Side-chain replacements in a nanobody against a DUF5348 protein

The target is a DUF5348 domain-containing protein from Virgibacillus siamensis: MTEGVMTYEYDRDAWVVEINGYQYTLFCGESFELIVGQRNIPSRLELGENWYIVMEGNVPFDLRISNVYHIYI

The starting binder is a nanobody (VHH) of 119 residues: QVQLQESGGGLVQAGGSLRLSCAASGISLSGNMVAWYRQTPGKQRERIAIILEDGKIYYVDSVKGRFTISRDDAKNTMYLQMNSLIPEDTAVYYCNLRVRLDGDMDFFWGRGTQVTVSS

The predicted pose of the binder on its target:
């Protein structure tokens, strides 16, 4: 697993991850760990009415398209 | 060669209805995500309706109860039924197909069709 930066691309309506200069488009249903402080939270990307993740314990969290998220994938 | 082609746009009076069609060639819609977006000049393109891979359907609040997305996989065509139209629905409407290929996601867009709703 490698640390990456997850950002929203407006033109494609998609989330992309940059890892060591390589870009990768996340699928709906794709799993990763969200980094929050010193915690790594198992999460899955989903699309419903809006983009969101489902964190461990079936906890939904709406993504903000203006934010940058740090992940392990 | 993958192509998406919209049709059914035009001028309609408020309170009226239109049905947009989007025919796909070179790729199957079956099992893939399909969506309709719209865009007004100077604004970001907005996803207004989507059918997910598992068949779940979502709409933005501004079109719920008035618009219906559907698909006919035998005709390889998706649709947007637009009822109770209002001037704020005036926009260019785009169909979109998202396909998962070889561990990646491909995106296909139509060229757009203008819908104009007059008061």
């Amino acid at each position: 697993m490698t640390e990456g930066v997850m950002t929203y691309e407006y033109d494609r309506d998609a989330w992309v991850v940059e890892i060591n200069g390589y870009q990768y488009t996340l699928f709906c249903g794709e799993s990763f760990e969200l980094i929050v402080g010193q915690r790594n939270i198992p999460s899955r990307l989903e699309l419903g009415e809006n983009w969101y993740i489902v964190m461990e314990g079936n906890v939904p969290f709406d993504l903000r398209i203006s934010n940058v998220y740090h992940i392990y994938i | 060669q993958v192509q998406l082609q919209e049709s059914g746009g035009g001028l309609v009076q408020a309170g009226g209805s239109l049905r947009l069609s989007c025919a796909a060639s070179g790729i199957s819609l079956s099992g893939n995500m399909v969506a309709w977006y719209r865009q007004t000049p100077g604004k970001q393109r907005e996803r207004i309706a989507i059918i997910l891979e598992d068949g779940k359907i979502y709409y933005v609040d501004s079109v719920k109860g008035r618009f219906t997305i559907s698909r006919d996989d035998a005709k390889n065509t998706m649709y947007l039924q637009m009822n109770s139209l209002i001037p704020e629905d005036t926009a260019v409407y785009y169909c979109n197909l998202r396909v998962r290929l070889d561990g990646d996601m491909d995106f296909f867009w139509g060229r757009g069709t203008q819908v104009t709703v007059s008061s």

The target site includes a helical turn at Tyr10 to Arg12, the adjoining Asp13 and Ala14, a stretch around Phe27 and Cys28, and another from Arg44 to Trp51. It mixes acidic side chains with hydrophobic ones. The nanobody meets it with framework residues as well as its three binding loops, CDR1, CDR2 and CDR3.

All structures and outcomes here come from computation, not experiment. Numbering is sequential along each chain and follows no antibody scheme. Each mutant is made from the running best, initially the starting binder.

1. R98I replaces a CDR3 arginine that forms a salt bridge with target Asp13 and hydrogen bonds to the backbone of Arg12 and Asp13. The prediction is that this greatly weakens binding, so the arginine stays. The mutant has no reliable pose to inspect, but isoleucine's side chain can supply neither the charge nor the hydrogen bonds, a likely cause.

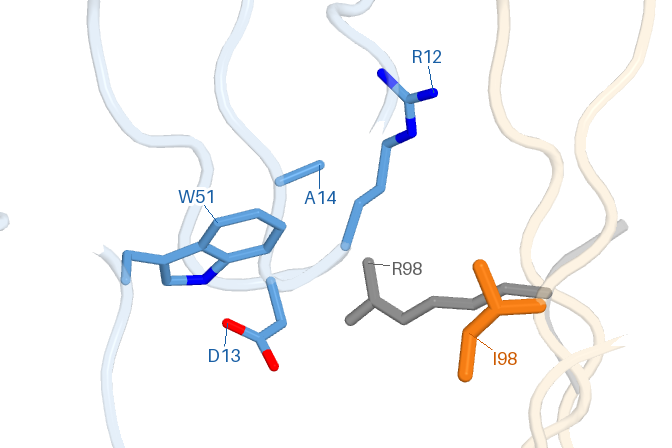
R98I is overlaid on the earlier pose near target Arg12, Asp13 and Trp51, with the old side chain gray, the new one orange and target residues blue. Throughout, dashed lines are the polar contacts of just the one model drawn; some don't hold up in repeat predictions, and the text doesn't count them.

2. D102N alters a CDR3 aspartate that has no consistent contact with the target. Should the binder carry it, its predicted affinity holds about steady, and the replacement is not kept. Asparagine finds no partner either, suggesting that the charge here matters little.

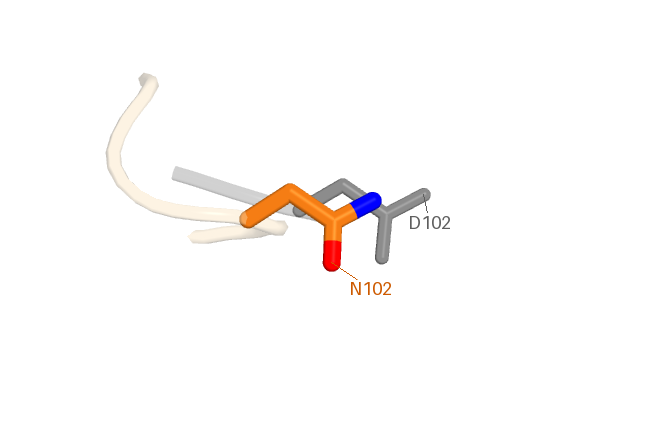
D102N is shown with no target residue near enough to draw.

3. Y58K replaces a CDR2 tyrosine that lies against target Gly48 and Glu49. Judged against the running best, it confers much poorer predicted binding and is dropped. The mutant cannot be placed with confidence. Lysine might seem a good partner for glutamate, but the ring's packing is probably worth more.

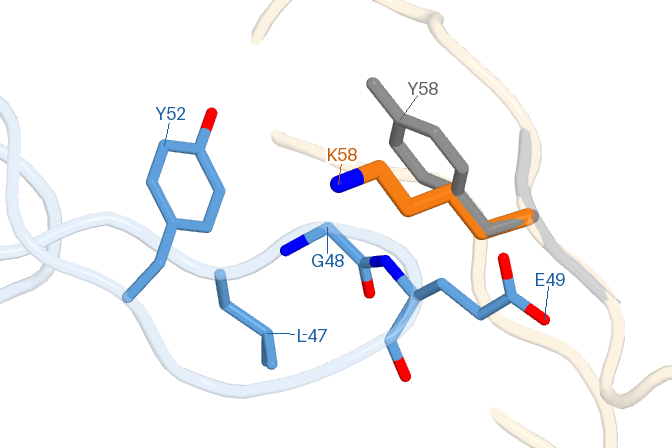
Y58K is overlaid on the earlier pose beside target Leu47, Gly48 and Glu49.

4. I50R changes a CDR2 isoleucine that rests on target Leu47. The expectation is that binding becomes far weaker, and isoleucine remains. No dependable pose emerges; a long, charged side chain presumably fits badly where hydrophobic surfaces meet.

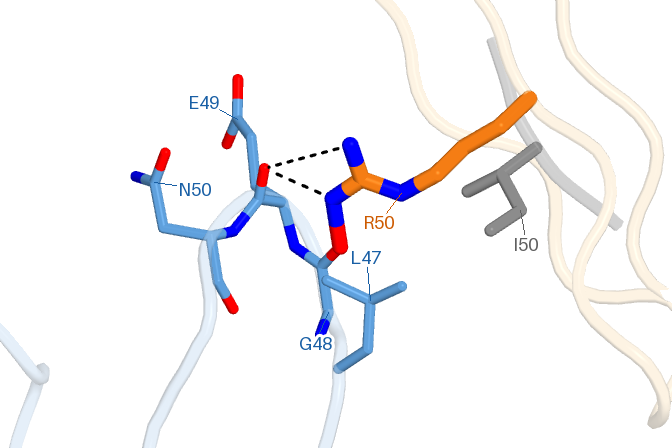
I50R appears with target Leu47, Gly48, Glu49 and Asn50.

5. R98H puts histidine in place of the arginine that holds target Asp13 and the Arg12 backbone. With this replacement, computed affinity falls, and the running best stands. The pose is uncertain. Histidine can form hydrogen bonds, but it is shorter and mostly neutral, so it probably cannot reproduce the salt bridge.

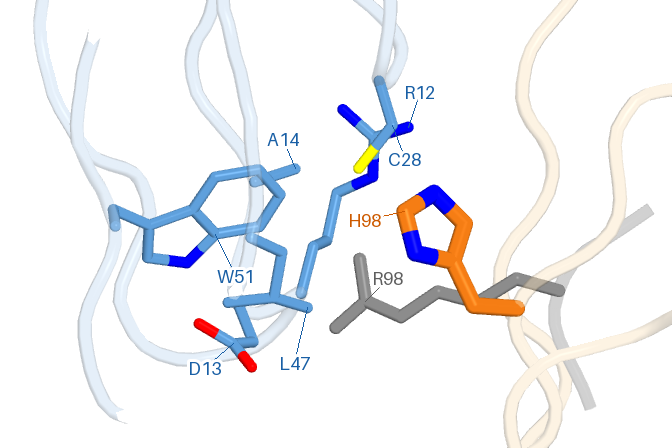
R98H is shown among target Arg12, Asp13, Leu47 and Trp51.

6. M105N replaces a CDR3 methionine that leans on target Phe27. Compared with the running best, it confers greatly improved predicted binding and is carried forward. Asparagine itself makes no lasting contact, but the interface adjusts. Binder Arg98 gains packing against target Leu47 and Trp51, and binder Leu52 moves from target Leu47 to Gly48. Target Glu49 loses both an unfavorable neighbor, binder Asp61, and its salt bridge to binder Lys64. The gain may come from this reseating.

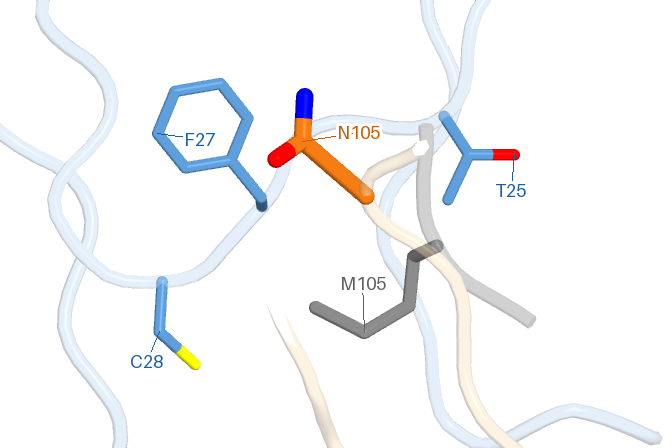
M105N is drawn beside target Thr25, Phe27 and Cys28.

7. F107Q changes a CDR3 phenylalanine that now touches target Arg12 and Ala14. The prediction is that it strengthens binding, and this mutant becomes the running best. Glutamine forms a hydrogen bond to the target's Arg12 backbone. An amide can satisfy a polar backbone group that a phenyl ring can only cover, which plausibly explains the gain.

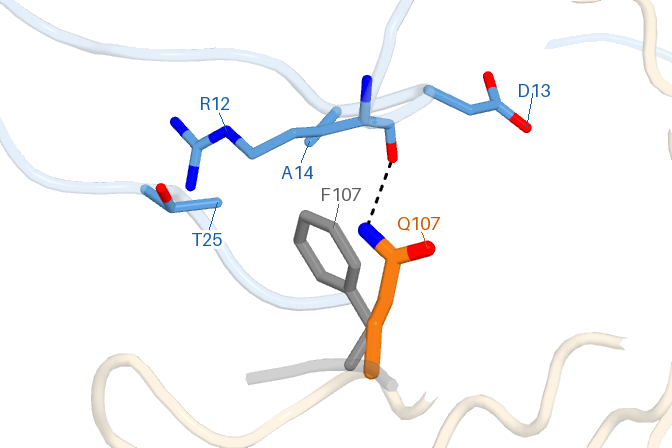
F107Q appears with target Arg12, Asp13, Ala14 and Thr25.

8. Y58V substitutes valine for the tyrosine spanning target Gly48 and Glu49. Should the binder carry it, its affinity is expected to fall, so it is set aside. Valine still touches Glu49 but misses Gly48. Glycine leaves its backbone open to a flat ring, and a short, branched side chain probably cannot cover that surface.

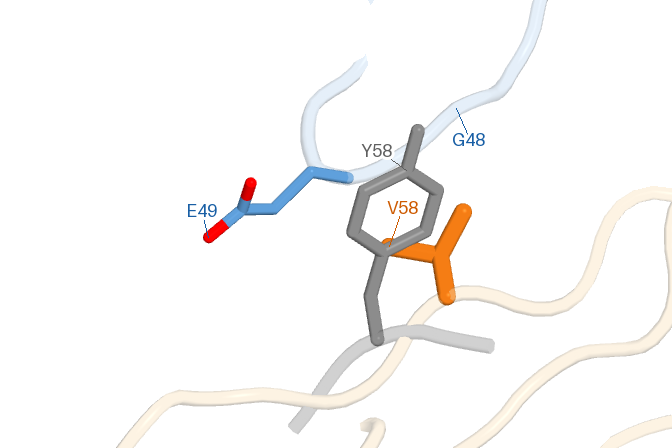
Y58V is shown against target Gly48 and Glu49.

9. R100G removes a CDR3 side chain that now lies against target Cys28, hydrogen bonds to its backbone and forms a salt bridge with target Glu46. Relative to the running best, modelled binding is sharply diminished, and arginine is retained. There is no trustworthy pose. Losing those interactions is the likely cause, and glycine may also loosen the loop.

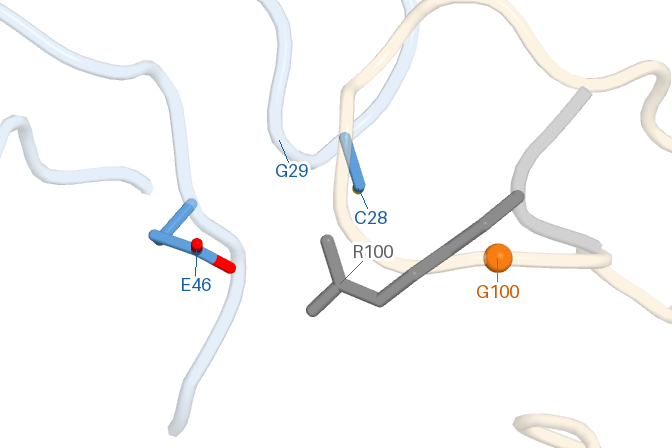
R100G is overlaid on the earlier pose near target Cys28, Gly29 and Glu46.

10. D104N neutralizes a CDR3 aspartate with no stable partner on the target. The expectation is that binding stays essentially unchanged, and the replacement is left behind. Asparagine is equally unengaged, so there seems little for the swap to gain or lose.

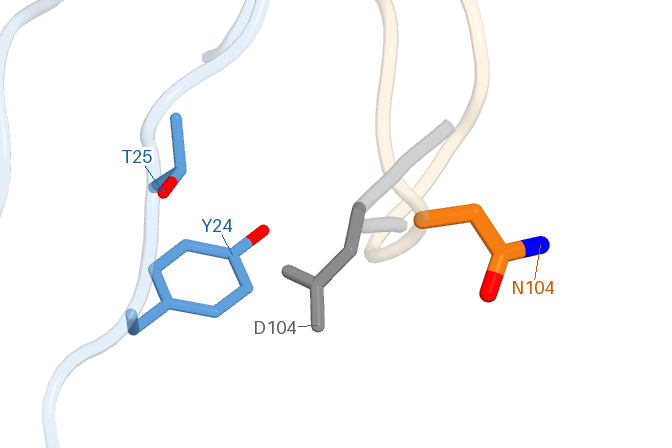
D104N is drawn with target Tyr24 and Thr25.

11. R98W replaces the arginine that now bonds to both the side chain and backbone of target Asp13 while resting on Leu47 and Trp51. With tryptophan there, predicted affinity drops steeply, and the mutant is discarded. The ring meets target Ala14, Phe27 and Trp51, but the pose shifts. Binder Met33, Leu52 and Arg100 lose their packing against target Leu47, Gly48 and Cys28, respectively. Hydrophobic bulk apparently cannot make up for the lost hold on Asp13.

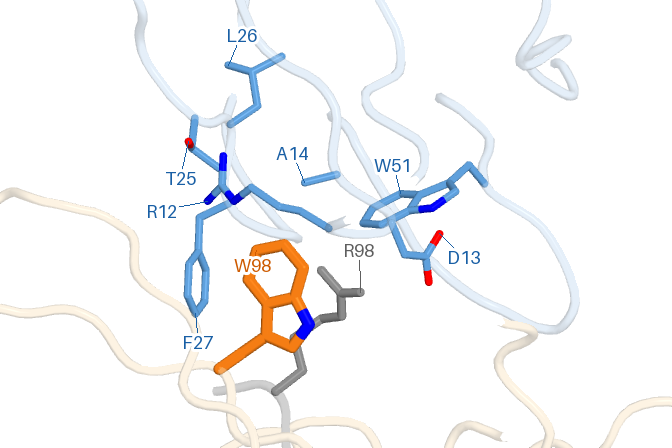
R98W appears among target Asp13, Ala14, Phe27 and Trp51.

12. I50K puts lysine where isoleucine meets target Leu47. Judged against the running best, it confers far weaker computed binding and is not adopted. Lysine touches target Leu47 and Glu49 and hydrogen bonds to the backbone of Gly48 and Glu49, while binder Arg47 loses its bond to the Glu49 backbone. As with arginine here, the cost of burying a charge probably outweighs any new contacts.

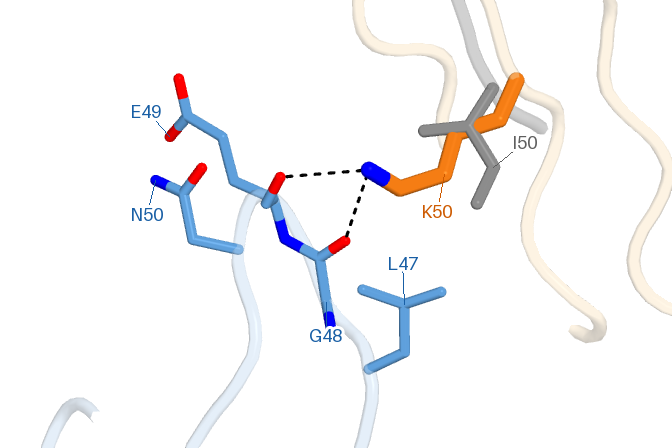
I50K is shown beside target Leu47, Gly48, Glu49 and Asn50.

13. Y58F takes the hydroxyl off the tyrosine covering target Gly48 and Glu49. The prediction is that this leaves binding about the same, so tyrosine stays. Phenylalanine covers the same residues, implying that the ring does the work and the hydroxyl adds little.

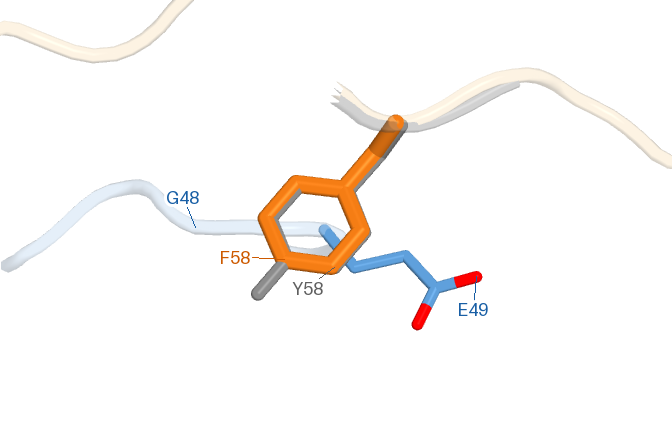
Y58F is drawn against target Gly48 and Glu49.

14. Y58T exchanges that same tyrosine over target Gly48 and Glu49 for threonine. Should the binder carry it, its modelled affinity falls, and tyrosine again remains. Like valine, threonine reaches only Glu49. A hydroxyl on a short side chain seems no substitute for a broad aromatic face.

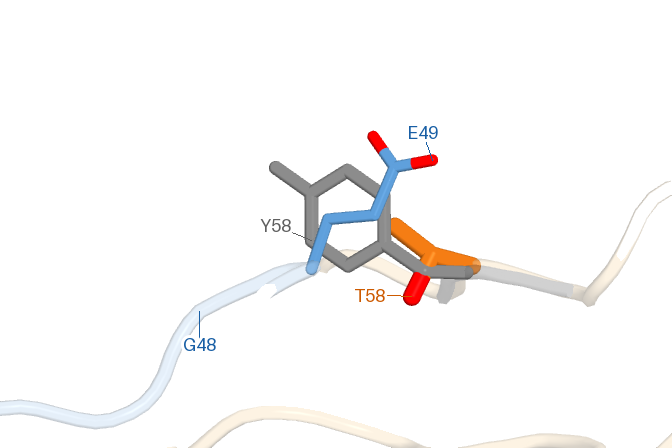
Y58T appears next to target Gly48 and Glu49.

15. Y59L changes the neighboring CDR2 tyrosine, which only grazes target Glu49. Against the running best, it confers no appreciable change in predicted binding and is not kept. Leucine has no persistent contact, so this position probably lies outside the working interface.

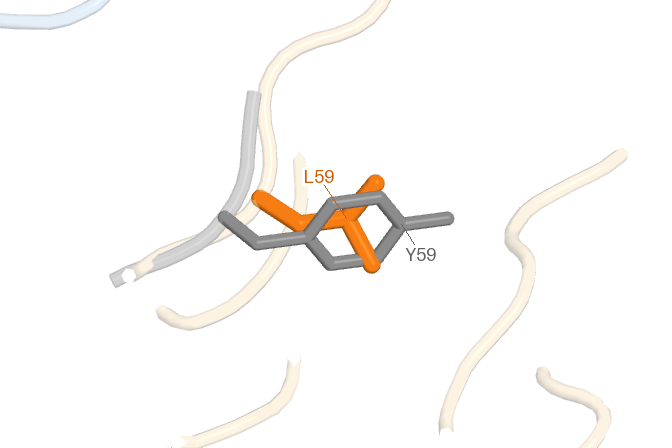
Y59L is shown with no target residue close enough to include.

16. D102G strips the side chain from a CDR3 aspartate that by now rests against target Phe27. The expectation is that it strengthens binding, and it joins the running best. Glycine only brushes Phe27, but binder Leu101 gains a backbone-to-backbone hydrogen bond with target Cys28. Binder Arg100 gives up its own bond to that backbone, settles against target Gly29 and comes near the like charge of target Arg44. Since neutralizing position 102 did little earlier, the benefit probably comes from a changed loop shape.

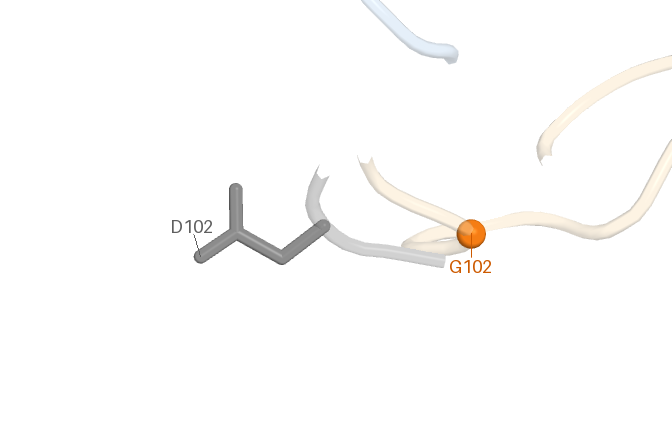
D102G is shown with the old binder overlaid on the new pose and no target residue near enough to draw.

17. Q107F returns phenylalanine to the position where glutamine bonds to the target's Arg12 backbone. With this replacement, predicted affinity falls, so glutamine stays. The ring contacts target Arg12, Ala14 and Thr25, but the hydrogen bond is gone. Binder Arg45 also loses its bond to the target's Asp11 backbone, and binder Arg100 leaves target Gly29. The reversal supports the idea that this spot prefers a polar partner.

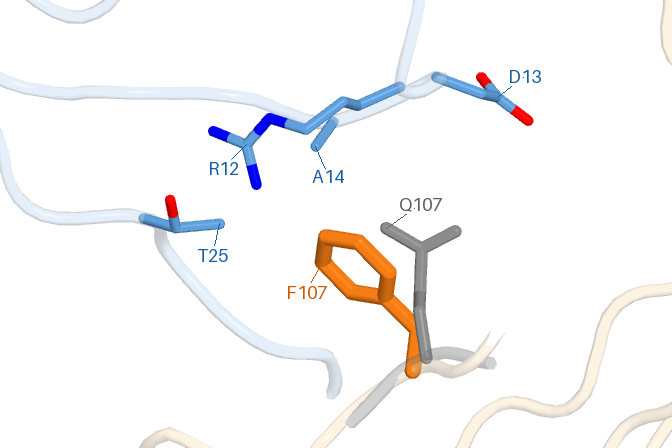
Q107F is drawn with target Arg12, Asp13, Ala14 and Thr25.

18. R98L substitutes leucine for the arginine that pairs with target Asp13 and lies along Leu47 and Trp51. Compared with the running best, it confers greatly diminished computed binding and is dropped. No convincing pose is found. Leucine might suit the hydrophobic neighbors but offers Asp13 nothing, probably the shortcoming common to the replacements here.

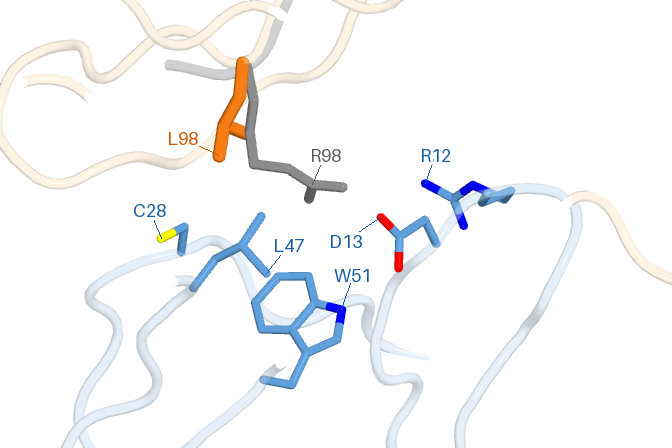
R98L is overlaid on the earlier pose near target Asp13, Leu47 and Trp51.

19. G102P puts proline in place of the glycine that skims target Phe27. The prediction is that binding is roughly unchanged, and glycine is retained. Proline sits against Phe27, and binder Arg47 gains contact with target Leu47. Meanwhile binder Met33 leaves target Cys28, and binder Arg100 draws away from target Gly29 and Arg44. These changes may cancel. Because rigid proline does about as well as glycine, flexibility is unlikely to be the key; both may suit a turn in the loop.

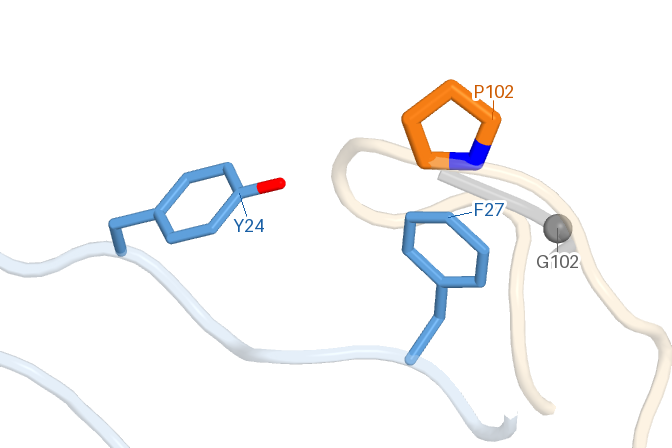
G102P appears near target Tyr24 and Phe27, with the old binder overlaid on the new pose.

The overall best design carries M105N, F107Q and D102G. Its interface is confidently modelled, and its predicted binding is far better than that of the starting binder.

Its sequence is: QVQLQESGGGLVQAGGSLRLSCAASGISLSGNMVAWYRQTPGKQRERIAIILEDGKIYYVDSVKGRFTISRDDAKNTMYLQMNSLIPEDTAVYYCNLRVRLGGDNDQFWGRGTQVTVSS

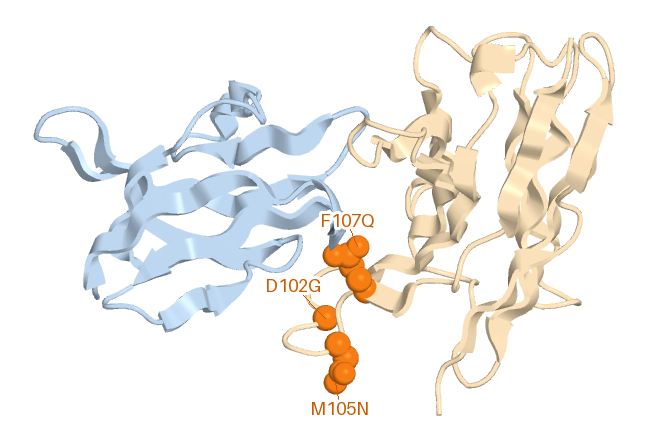
The final complex is shown with the target pale blue, the binder pale orange and the side chains that differ from the start as orange spheres.

The predictions favor a binder that meets this target's acidic residues with well-placed arginines. Binder Arg98 pairs with target Asp13 while lying against Leu47 and Trp51, and isoleucine, leucine, histidine and tryptophan all fall short of it. Binder Arg100 pairs with target Glu46, and removing its side chain is costly. The binder's framework residues Tyr37 and Arg47 also engage target Asp13, though no mutant tests them.

Along target Leu47 to Glu49, the predictions favor packing: a hydrophobic isoleucine at binder position 50 and an aromatic ring, tyrosine or phenylalanine, at 58. Positive charges at either position are best avoided despite the nearby glutamate, as are short, branched side chains at 58.

In the rest of CDR3, they favor glutamine over phenylalanine at 107, where it can bond to the target backbone, asparagine over methionine at 105, and glycine or proline at 102. Positions 102 and 105 seem to act mainly through the seating of other residues, so a side chain can be worth changing even when its replacement hardly meets the target. Simply neutralizing binder Asp102 or Asp104, or swapping binder Tyr59 for leucine, is predicted to do little.